Interviewer: What is the target, and where does the binder sit?

Designer: The target is the CRISPR-associated endonuclease Cas2. An antibody Fv is modelled against a mostly helical surface that mixes basic and hydrophobic side chains. All structures and outcomes here are computed predictions, with no binding measurements behind them.

Interviewer: These are the sequences, numbered sequentially along each chain.

Target: MSFIIIFDIPRNLSLVALRVNRTLKRIGANKIQHSAWRCKDLNALISIANFIKQHGGKASILEEKFVF

Starting Fv: VH: QITLKESGPTLVKPTQTLTLTCTFSGFSLSTDLIELSWIRQPPGKALEWLALIYNTGIKLNNPSLKSRLTVTKDTSKNQVVLTMTNMDPVDTATYYCARGTMDPEDEYWGQGTLVTVSS VL: DIQMTQSPSSLSTSVGDRVTITCRASQGIDLSLAWYQQKPGKAPKLLIYEASTLASGVASRFSGSGSGTDFTFTISSLQPEDVATYFCQQDDTKTITFGQGTKLEIK

Predicted structure:
């Protein structure tokens, strides 16, 4: 089962964005589009979402379901 | 206060398996994303990253050593364990464990332990 | 994997001098570069992260610059306590790689 993190990090927090993107790559997440990534490890995504929220961004985690 | 301490044998014979334990305190493997890394340094030489394990269980290994390394964690004992097979004299080094998070300044190192590999 | 080429391998200079150390990455690493100071018998100490951000409590004479593949570390006025070995480190993606180090001494 895969999950999708979507997030919004304000442009004045560019170093937060750098850290988030690097961490997503390191845990093996796959980028779907700008600020949207797929990963099987829900606990890792929750930790990243919490980091984003703690630093002034917004984040949500969605469950991916195949529709077609 | 966050502390990390490496423990294990200080002398290993060639071909033997090295097992090192990093025991940590002052933090828990919590909801934050925490990485615990193993790094070594041969005497007078450069640092070499070996592996890391996240508190979620995700692992990364140095590709040049991947077949020789295993990293595991034991949350109940506050420990991370490195196993390295087929030791050789070139593996003689000080072995460090280190803790990091997504905040670069939140980085802590153990004091290191010297492991000598010789007949 | 990403190789880090650090230059020079050793440097001997005088108190008050400007020191410059460079690192080159074999491929682009954006800003994912740190500089560490290591004194004998001690674990490395983080001085600079994300290429140019000075870590808390680190003296202002230390600085870093660069992005992509070419990075520079500078001590504006060398002090006696700065005698150490300095390493660059990349952690861009799935590997962590250190430069070979620069041993800094005072004449």
């Amino acid at each position: 089962m895969s999950f999708i993190i979507i997030f919004d990090i304000p442009r004045n927090l560019s170093l937060v964005a750098l850290r988030v993107n690097r961490t997503l790559k390191r845990i093996g997440a796959n980028k779907i589009q700008h600020s949207a990534w797929r990963c099987k490890d829900l606990n890792a995504l929750i930790s990243i979402a919490n980091f984003i929220k703690q630093h002034g961004g917004k984040a949500s985690i969605l469950e991916e379901k195949f529709v077609f | 206060q966050i502390t990390l301490k490496e423990s294990g044998p200080t002398l290993v014979k060639p071909t033997q398996t090295l097992t090192l334990t990093c025991t940590f305190s002052g933090f828990s493997l919590s909801t934050d994303l925490i990485e615990l890394s193993w790094i070594r340094q041969p005497p007078g030489k450069a640092l070499e990253w070996l592996a890391l394990i996240y508190n979620t269980g995700i692992k990364l290994n140095n590709p040049s050593l991947k077949s020789r390394l295993t990293v595991t964690k034991d949350t109940s004992k506050n420990q991370v364990v490195l196993t390295m097979t087929n030791m050789d004299p070139v593996d003689t080094a000080t072995y460090y464990c280190a803790r990091g998070t997504m905040d670069p300044e939140d980085e802590y190192w153990g004091q290191g332990t010297l492991v000598t590999v010789s007949s | 994997d990403i190789q880090m080429t650090q230059s020079p391998s050793s440097l001997s200079t005088s108190v008050g001098d400007r020191v410059t150390i460079t690192c080159r990455a074999s491929q682009g690493i954006d800003l994912s570069l740190a500089w560490y100071q290591q004194k004998p018998g001690k674990a490395p100490k983080l001085l600079i992260y994300e290429a140019s951000t000075l870590a808390s409590g680190v003296a202002s004479r230390f600085s870093g610059s660069g992005s992509g593949t070419d990075f520079t570390f500078t001590i504006s006025s060398l002090q006696p306590e700065d005698v150490a070995t300095y390493f660059c480190q990349q952690d861009d993606t799935k590997t962590i790689t250190f430069g070979q180090g620069t041993k800094l001494e005072i004449k």

What does heavy-chain T31S, in CDR-H1, do?

Designer: The prediction is about level. Thr31 makes a backbone hydrogen bond with target Ser47, which serine only grazes, and light-chain Glu50 loses its packing against target Leu18. Neither loss seems costly, and the starting design remains the current lead.

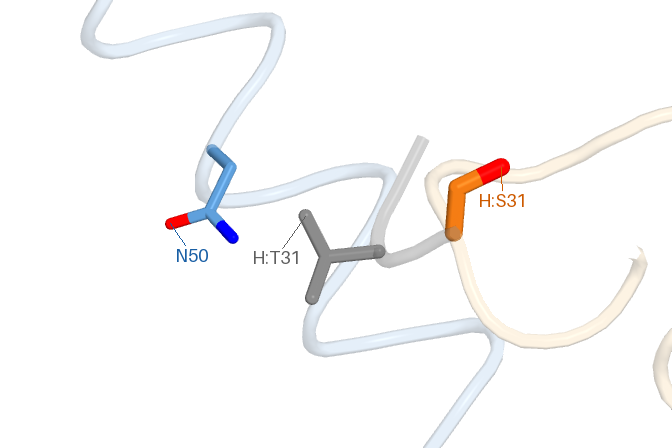
Heavy-chain T31S near target Asn50, with the old side chain gray, the new one orange and target residues blue. Here and below, any dashes link polar atoms that lie close in one sampled model; the description keeps to bonds found in a majority of the models.

Interviewer: And heavy-chain D103E, in CDR-H3?

Designer: The modelled interface improves. Asp103 hardly reaches target Phe51, whereas glutamate rests against it, forms a salt bridge with target Arg19 and hydrogen-bonds to target His55. The charge is the same, so the reach of an extra methylene probably explains the gain. This candidate becomes the current lead.

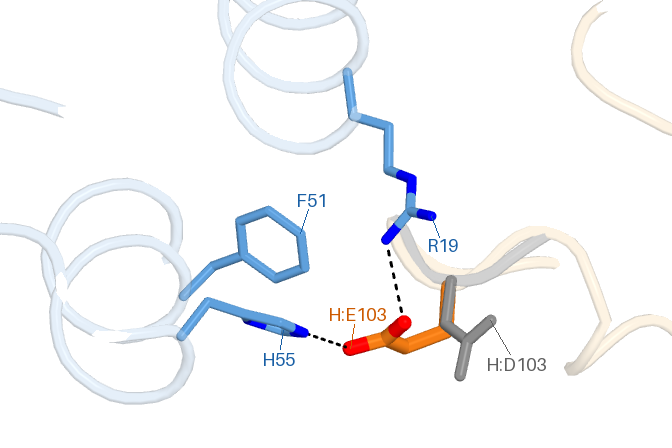
Heavy-chain D103E with target Arg19, Phe51 and His55.

Interviewer: How does heavy-chain Y54F fare in CDR-H2?

Designer: The calculation has no clear preference. Both rings lie against target Ile27, suggesting that the hydroxyl adds little. Phenylalanine also meets target Arg26, and heavy-chain Thr56 gains packing against target Asp41, without evident benefit. Tyrosine stays.

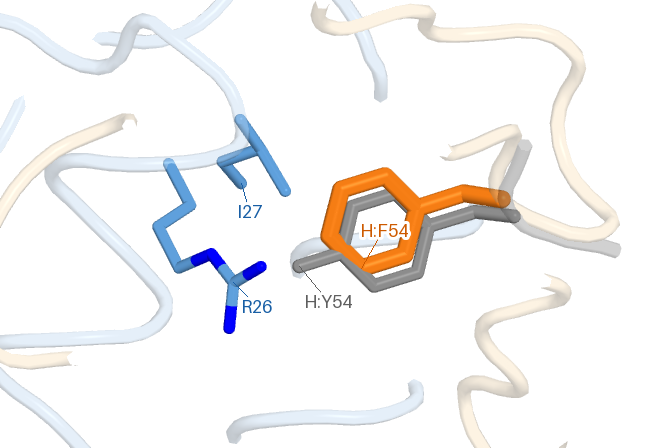
Heavy-chain Y54F with target Arg26 and Ile27.

Interviewer: What about heavy-chain T31P?

Designer: It is predicted to be neutral. Proline keeps the backbone hydrogen bond with target Ser47, so that contact apparently does not need the threonine side chain. The lead retains Thr31.

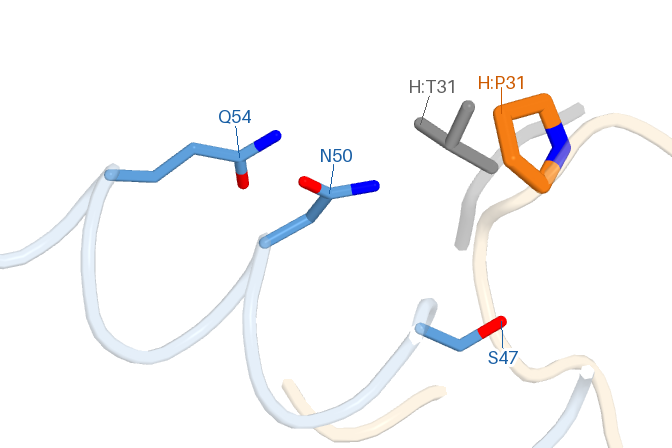
Heavy-chain T31P with target Ser47, Asn50 and Gln54.

Interviewer: What happens with light-chain S32N, in CDR-L1?

Designer: That brings a predicted gain. Serine only skims target Leu18 and Arg22, while the longer asparagine packs against both and hydrogen-bonds to Arg22. Its amide oxygen is a natural acceptor for arginine. Light-chain Asp92 also gains a salt bridge with target Lys25. The mutation is carried forward.

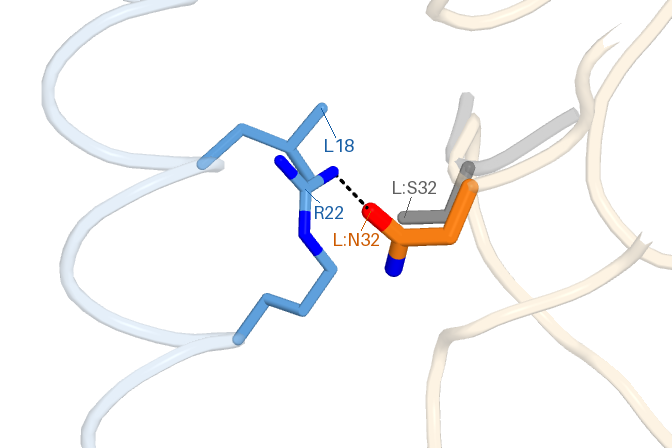
Light-chain S32N with target Leu18 and Arg22.

Interviewer: And heavy-chain Y54F on this lead?

Designer: Again the prediction hardly moves. The ring keeps target Ile27 and adds target Arg26, and heavy-chain Thr56 again settles against target Asp41. More contacts need not mean a better interface, and Tyr54 remains.

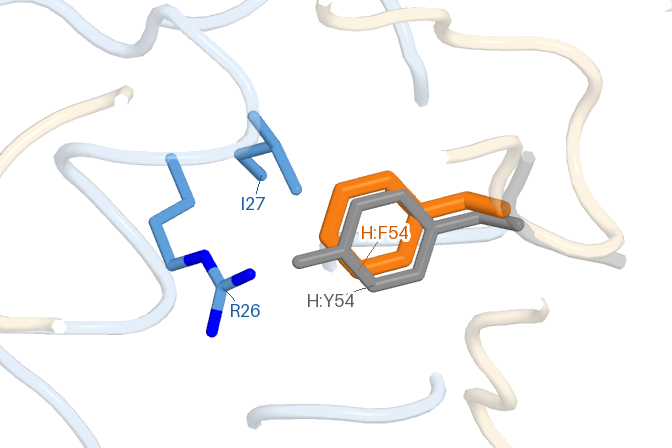
Heavy-chain Y54F beside target Arg26 and Ile27.

Interviewer: What does heavy-chain P104G do in CDR-H3?

Designer: It is disfavored by the calculation. Proline rests against target Arg19, which glycine scarcely contacts, and the bridge from light-chain Asp92 to target Lys25 disappears. Removing the ring probably costs both packing surface and loop rigidity. Proline is kept.

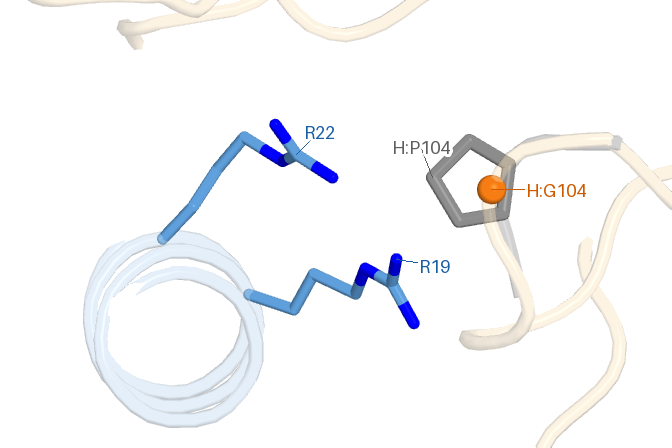
Heavy-chain P104G with target Arg19 and Arg22.

Interviewer: How about heavy-chain L33E, in CDR-H1?

Designer: The modelled interface deteriorates sharply. Leucine packs against target Ala44, whereas glutamate lies against target Ser47. Heavy-chain Thr31 loses its backbone hydrogen bond with that serine, and heavy-chain Thr56 loses both its hydrogen bond to target Asp41 and its packing against Ala44. A charge in this nonpolar spot plausibly unsettles both loops. Leu33 stays.

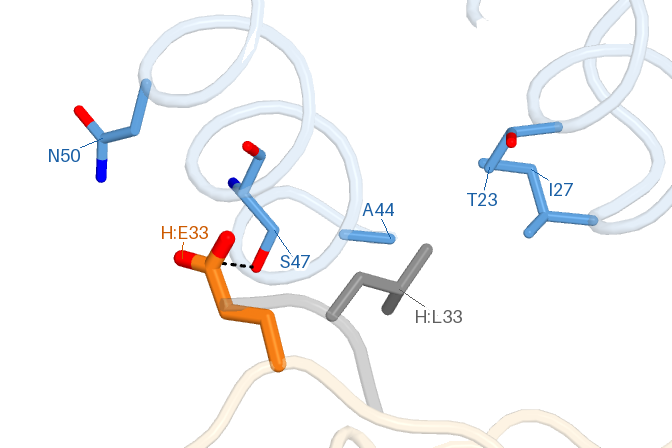
Heavy-chain L33E with target Thr23, Ile27, Ala44, Ser47 and Asn50.

Interviewer: And light-chain T53Q, in CDR-L2?

Designer: This candidate roughly ties with the current lead. Glutamine is long enough to pack against target Leu15, which threonine only brushes, but that contact brings no clear predicted benefit. The mutation is set aside.

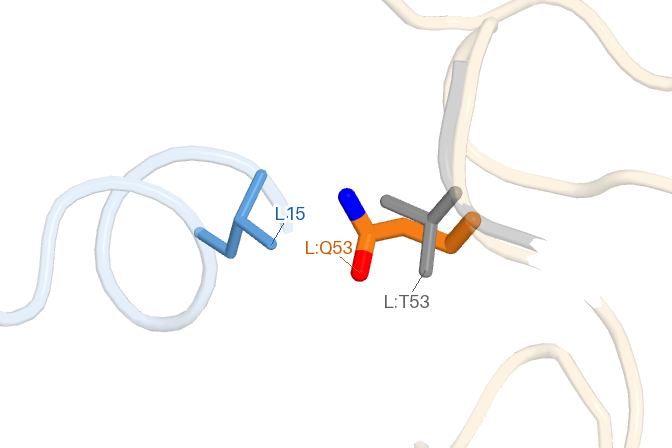
Light-chain T53Q with target Leu15.

Interviewer: What comes of heavy-chain L60N, in CDR-H2?

Designer: The calculation favors it. In the current lead, Leu60 has only marginal contact with target Arg26, whereas asparagine hydrogen-bonds to that residue's backbone. The light chain gathers around the same arginine: Thr93 gains a backbone hydrogen bond, and Lys94 and Ile96 pack against it. Light-chain Glu50 loses its packing against target Leu15. A polar partner seems to suit this stretch of target backbone, and this candidate takes the lead.

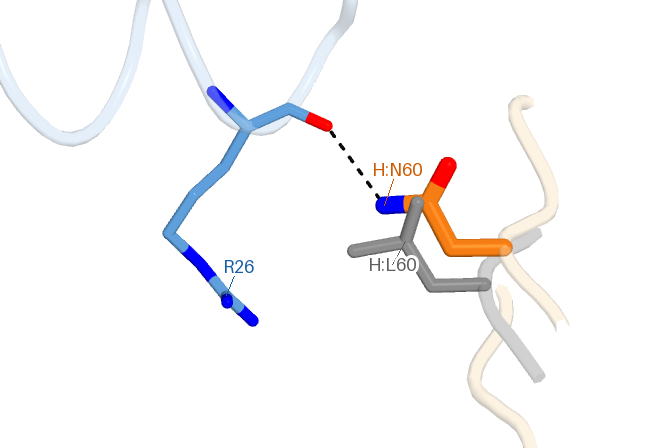
Heavy-chain L60N with target Arg26.

Interviewer: What about light-chain E50D, in CDR-L2?

Designer: There is little predicted change. Either acid forms salt bridges with target Arg19 and Arg22, which may be why the shorter one is tolerated. Its packing shifts from target Leu18 and Arg19 to Leu15 and Leu18, and light-chain Asp91 adds packing against Arg22. Glu50 is retained.

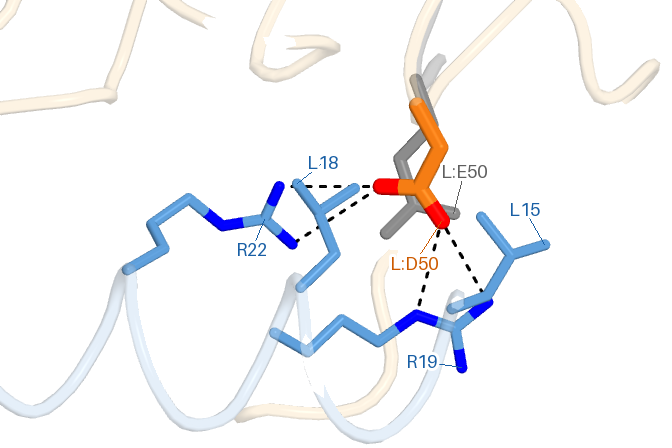
Light-chain E50D with target Leu15, Leu18, Arg19 and Arg22.

Interviewer: How does light-chain D92S do in CDR-L3?

Designer: It comes out about even. Serine gives up the salt bridge with target Lys25 and only grazes that lysine and target Arg22. The bridge apparently contributes little, perhaps because pairing charges also costs them hydration. Asp92 stays.

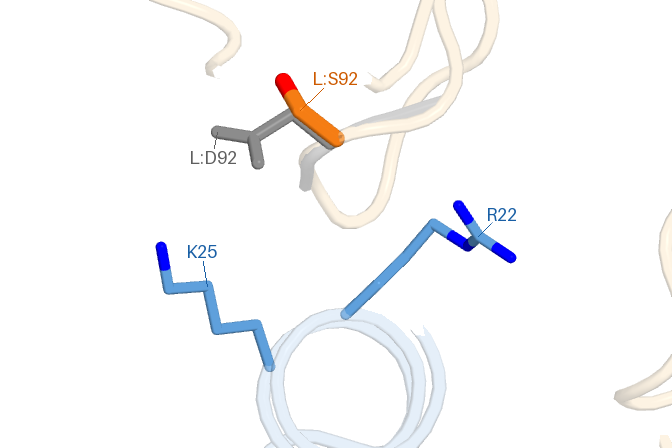
Light-chain D92S with target Arg22 and Lys25.

Interviewer: And heavy-chain E103Y?

Designer: The modelled interface holds steady. Tyrosine loses the salt bridge with target Arg19, but packs against target Phe51 and His55 and keeps the hydrogen bond to His55. Reaching those two may be what separates glutamate and tyrosine from aspartate.

Other shifts could also compensate. Heavy-chain Met102 gains a backbone hydrogen bond with target Arg22, and light-chain Asp91 meets target Arg26, while light-chain Asn32 and Glu50 lose packing against target Leu18 and Arg19, respectively. The lead keeps Glu103.

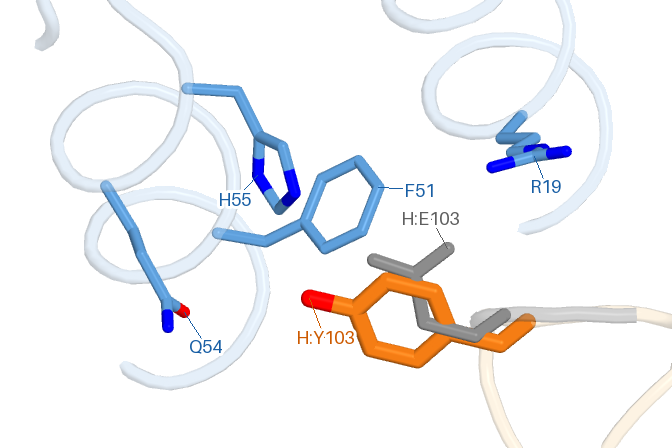
Heavy-chain E103Y with target Arg19, Phe51, Gln54 and His55.

Interviewer: What does light-chain D91L do in CDR-L3?

Designer: Neither a gain nor a loss is predicted. Leucine replaces the salt bridge to target Arg22 with packing, and light-chain Asn32 stops packing against target Leu18. Arginine offers an aliphatic stem as well as a charge, which may make this an even trade. Asp91 remains.

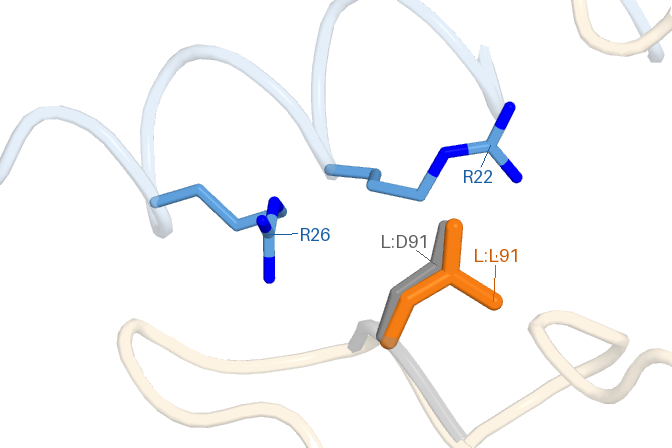
Light-chain D91L with target Arg22 and Arg26.

Interviewer: What about restoring serine with light-chain N32S?

Designer: The calculation rates it about the same. Serine loses the packing against target Leu18 and Arg22, but now hydrogen-bonds to Arg22, which it does not do in the earlier lead. That bond may matter more than which residue supplies it, so asparagine's advantage appears to depend on its surroundings. Asn32 is kept.

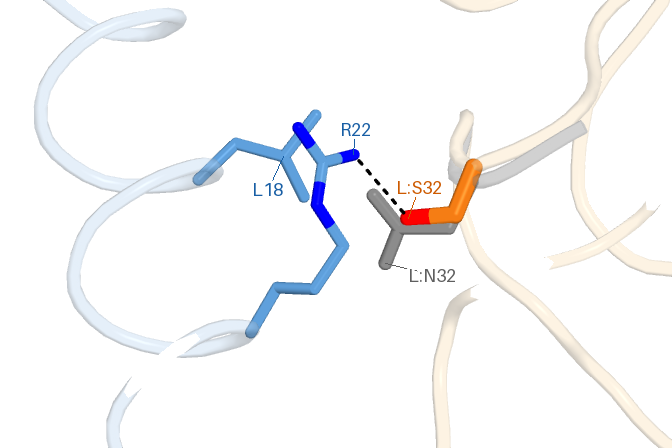
Light-chain N32S with target Leu18 and Arg22.

Interviewer: Which design ranks highest overall?

Designer: The one combining heavy-chain D103E and L60N with light-chain S32N. It shows a large predicted gain over the start, and its interface is confidently modelled.

Its sequence: VH: QITLKESGPTLVKPTQTLTLTCTFSGFSLSTDLIELSWIRQPPGKALEWLALIYNTGIKNNNPSLKSRLTVTKDTSKNQVVLTMTNMDPVDTATYYCARGTMEPEDEYWGQGTLVTVSS VL: DIQMTQSPSSLSTSVGDRVTITCRASQGIDLNLAWYQQKPGKAPKLLIYEASTLASGVASRFSGSGSGTDFTFTISSLQPEDVATYFCQQDDTKTITFGQGTKLEIK

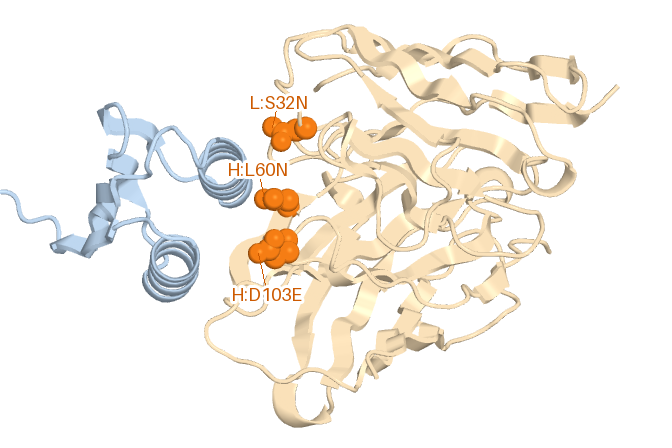
The whole final complex, with the target pale blue, the binder pale orange and side chains that differ from the start as orange spheres.

Interviewer: So what does this target want from a binder?

Designer: The predictions favor a side chain at heavy-chain position 103 long enough to reach target Phe51 and hydrogen-bond to His55, as glutamate and tyrosine do. They also favor asparagine at heavy-chain position 60 for the backbone of target Arg26, and a hydrogen-bond partner for target Arg22 at light-chain position 32.

Around these, heavy-chain Met102 covers target Val20, Thr23, Ile48 and Phe51, heavy-chain Glu35 pairs with target Arg26, and heavy-chain Thr56 and Ile58 meet target Asp41. None of those is varied, so their importance is inferred from contacts alone. Either acid serves at light-chain position 50, and tyrosine or phenylalanine at heavy-chain position 54. Heavy-chain position 31 and light-chain positions 53, 91 and 92 tolerate the substitutions tried.

The predictions argue against replacing heavy-chain Pro104 with glycine and, most strongly, hydrophobic heavy-chain Leu33 with an acid. Although the site is rich in arginine, several salt bridges appear individually dispensable, and the calculation favors well-placed hydrogen bonds with the nonpolar packing at those two positions preserved.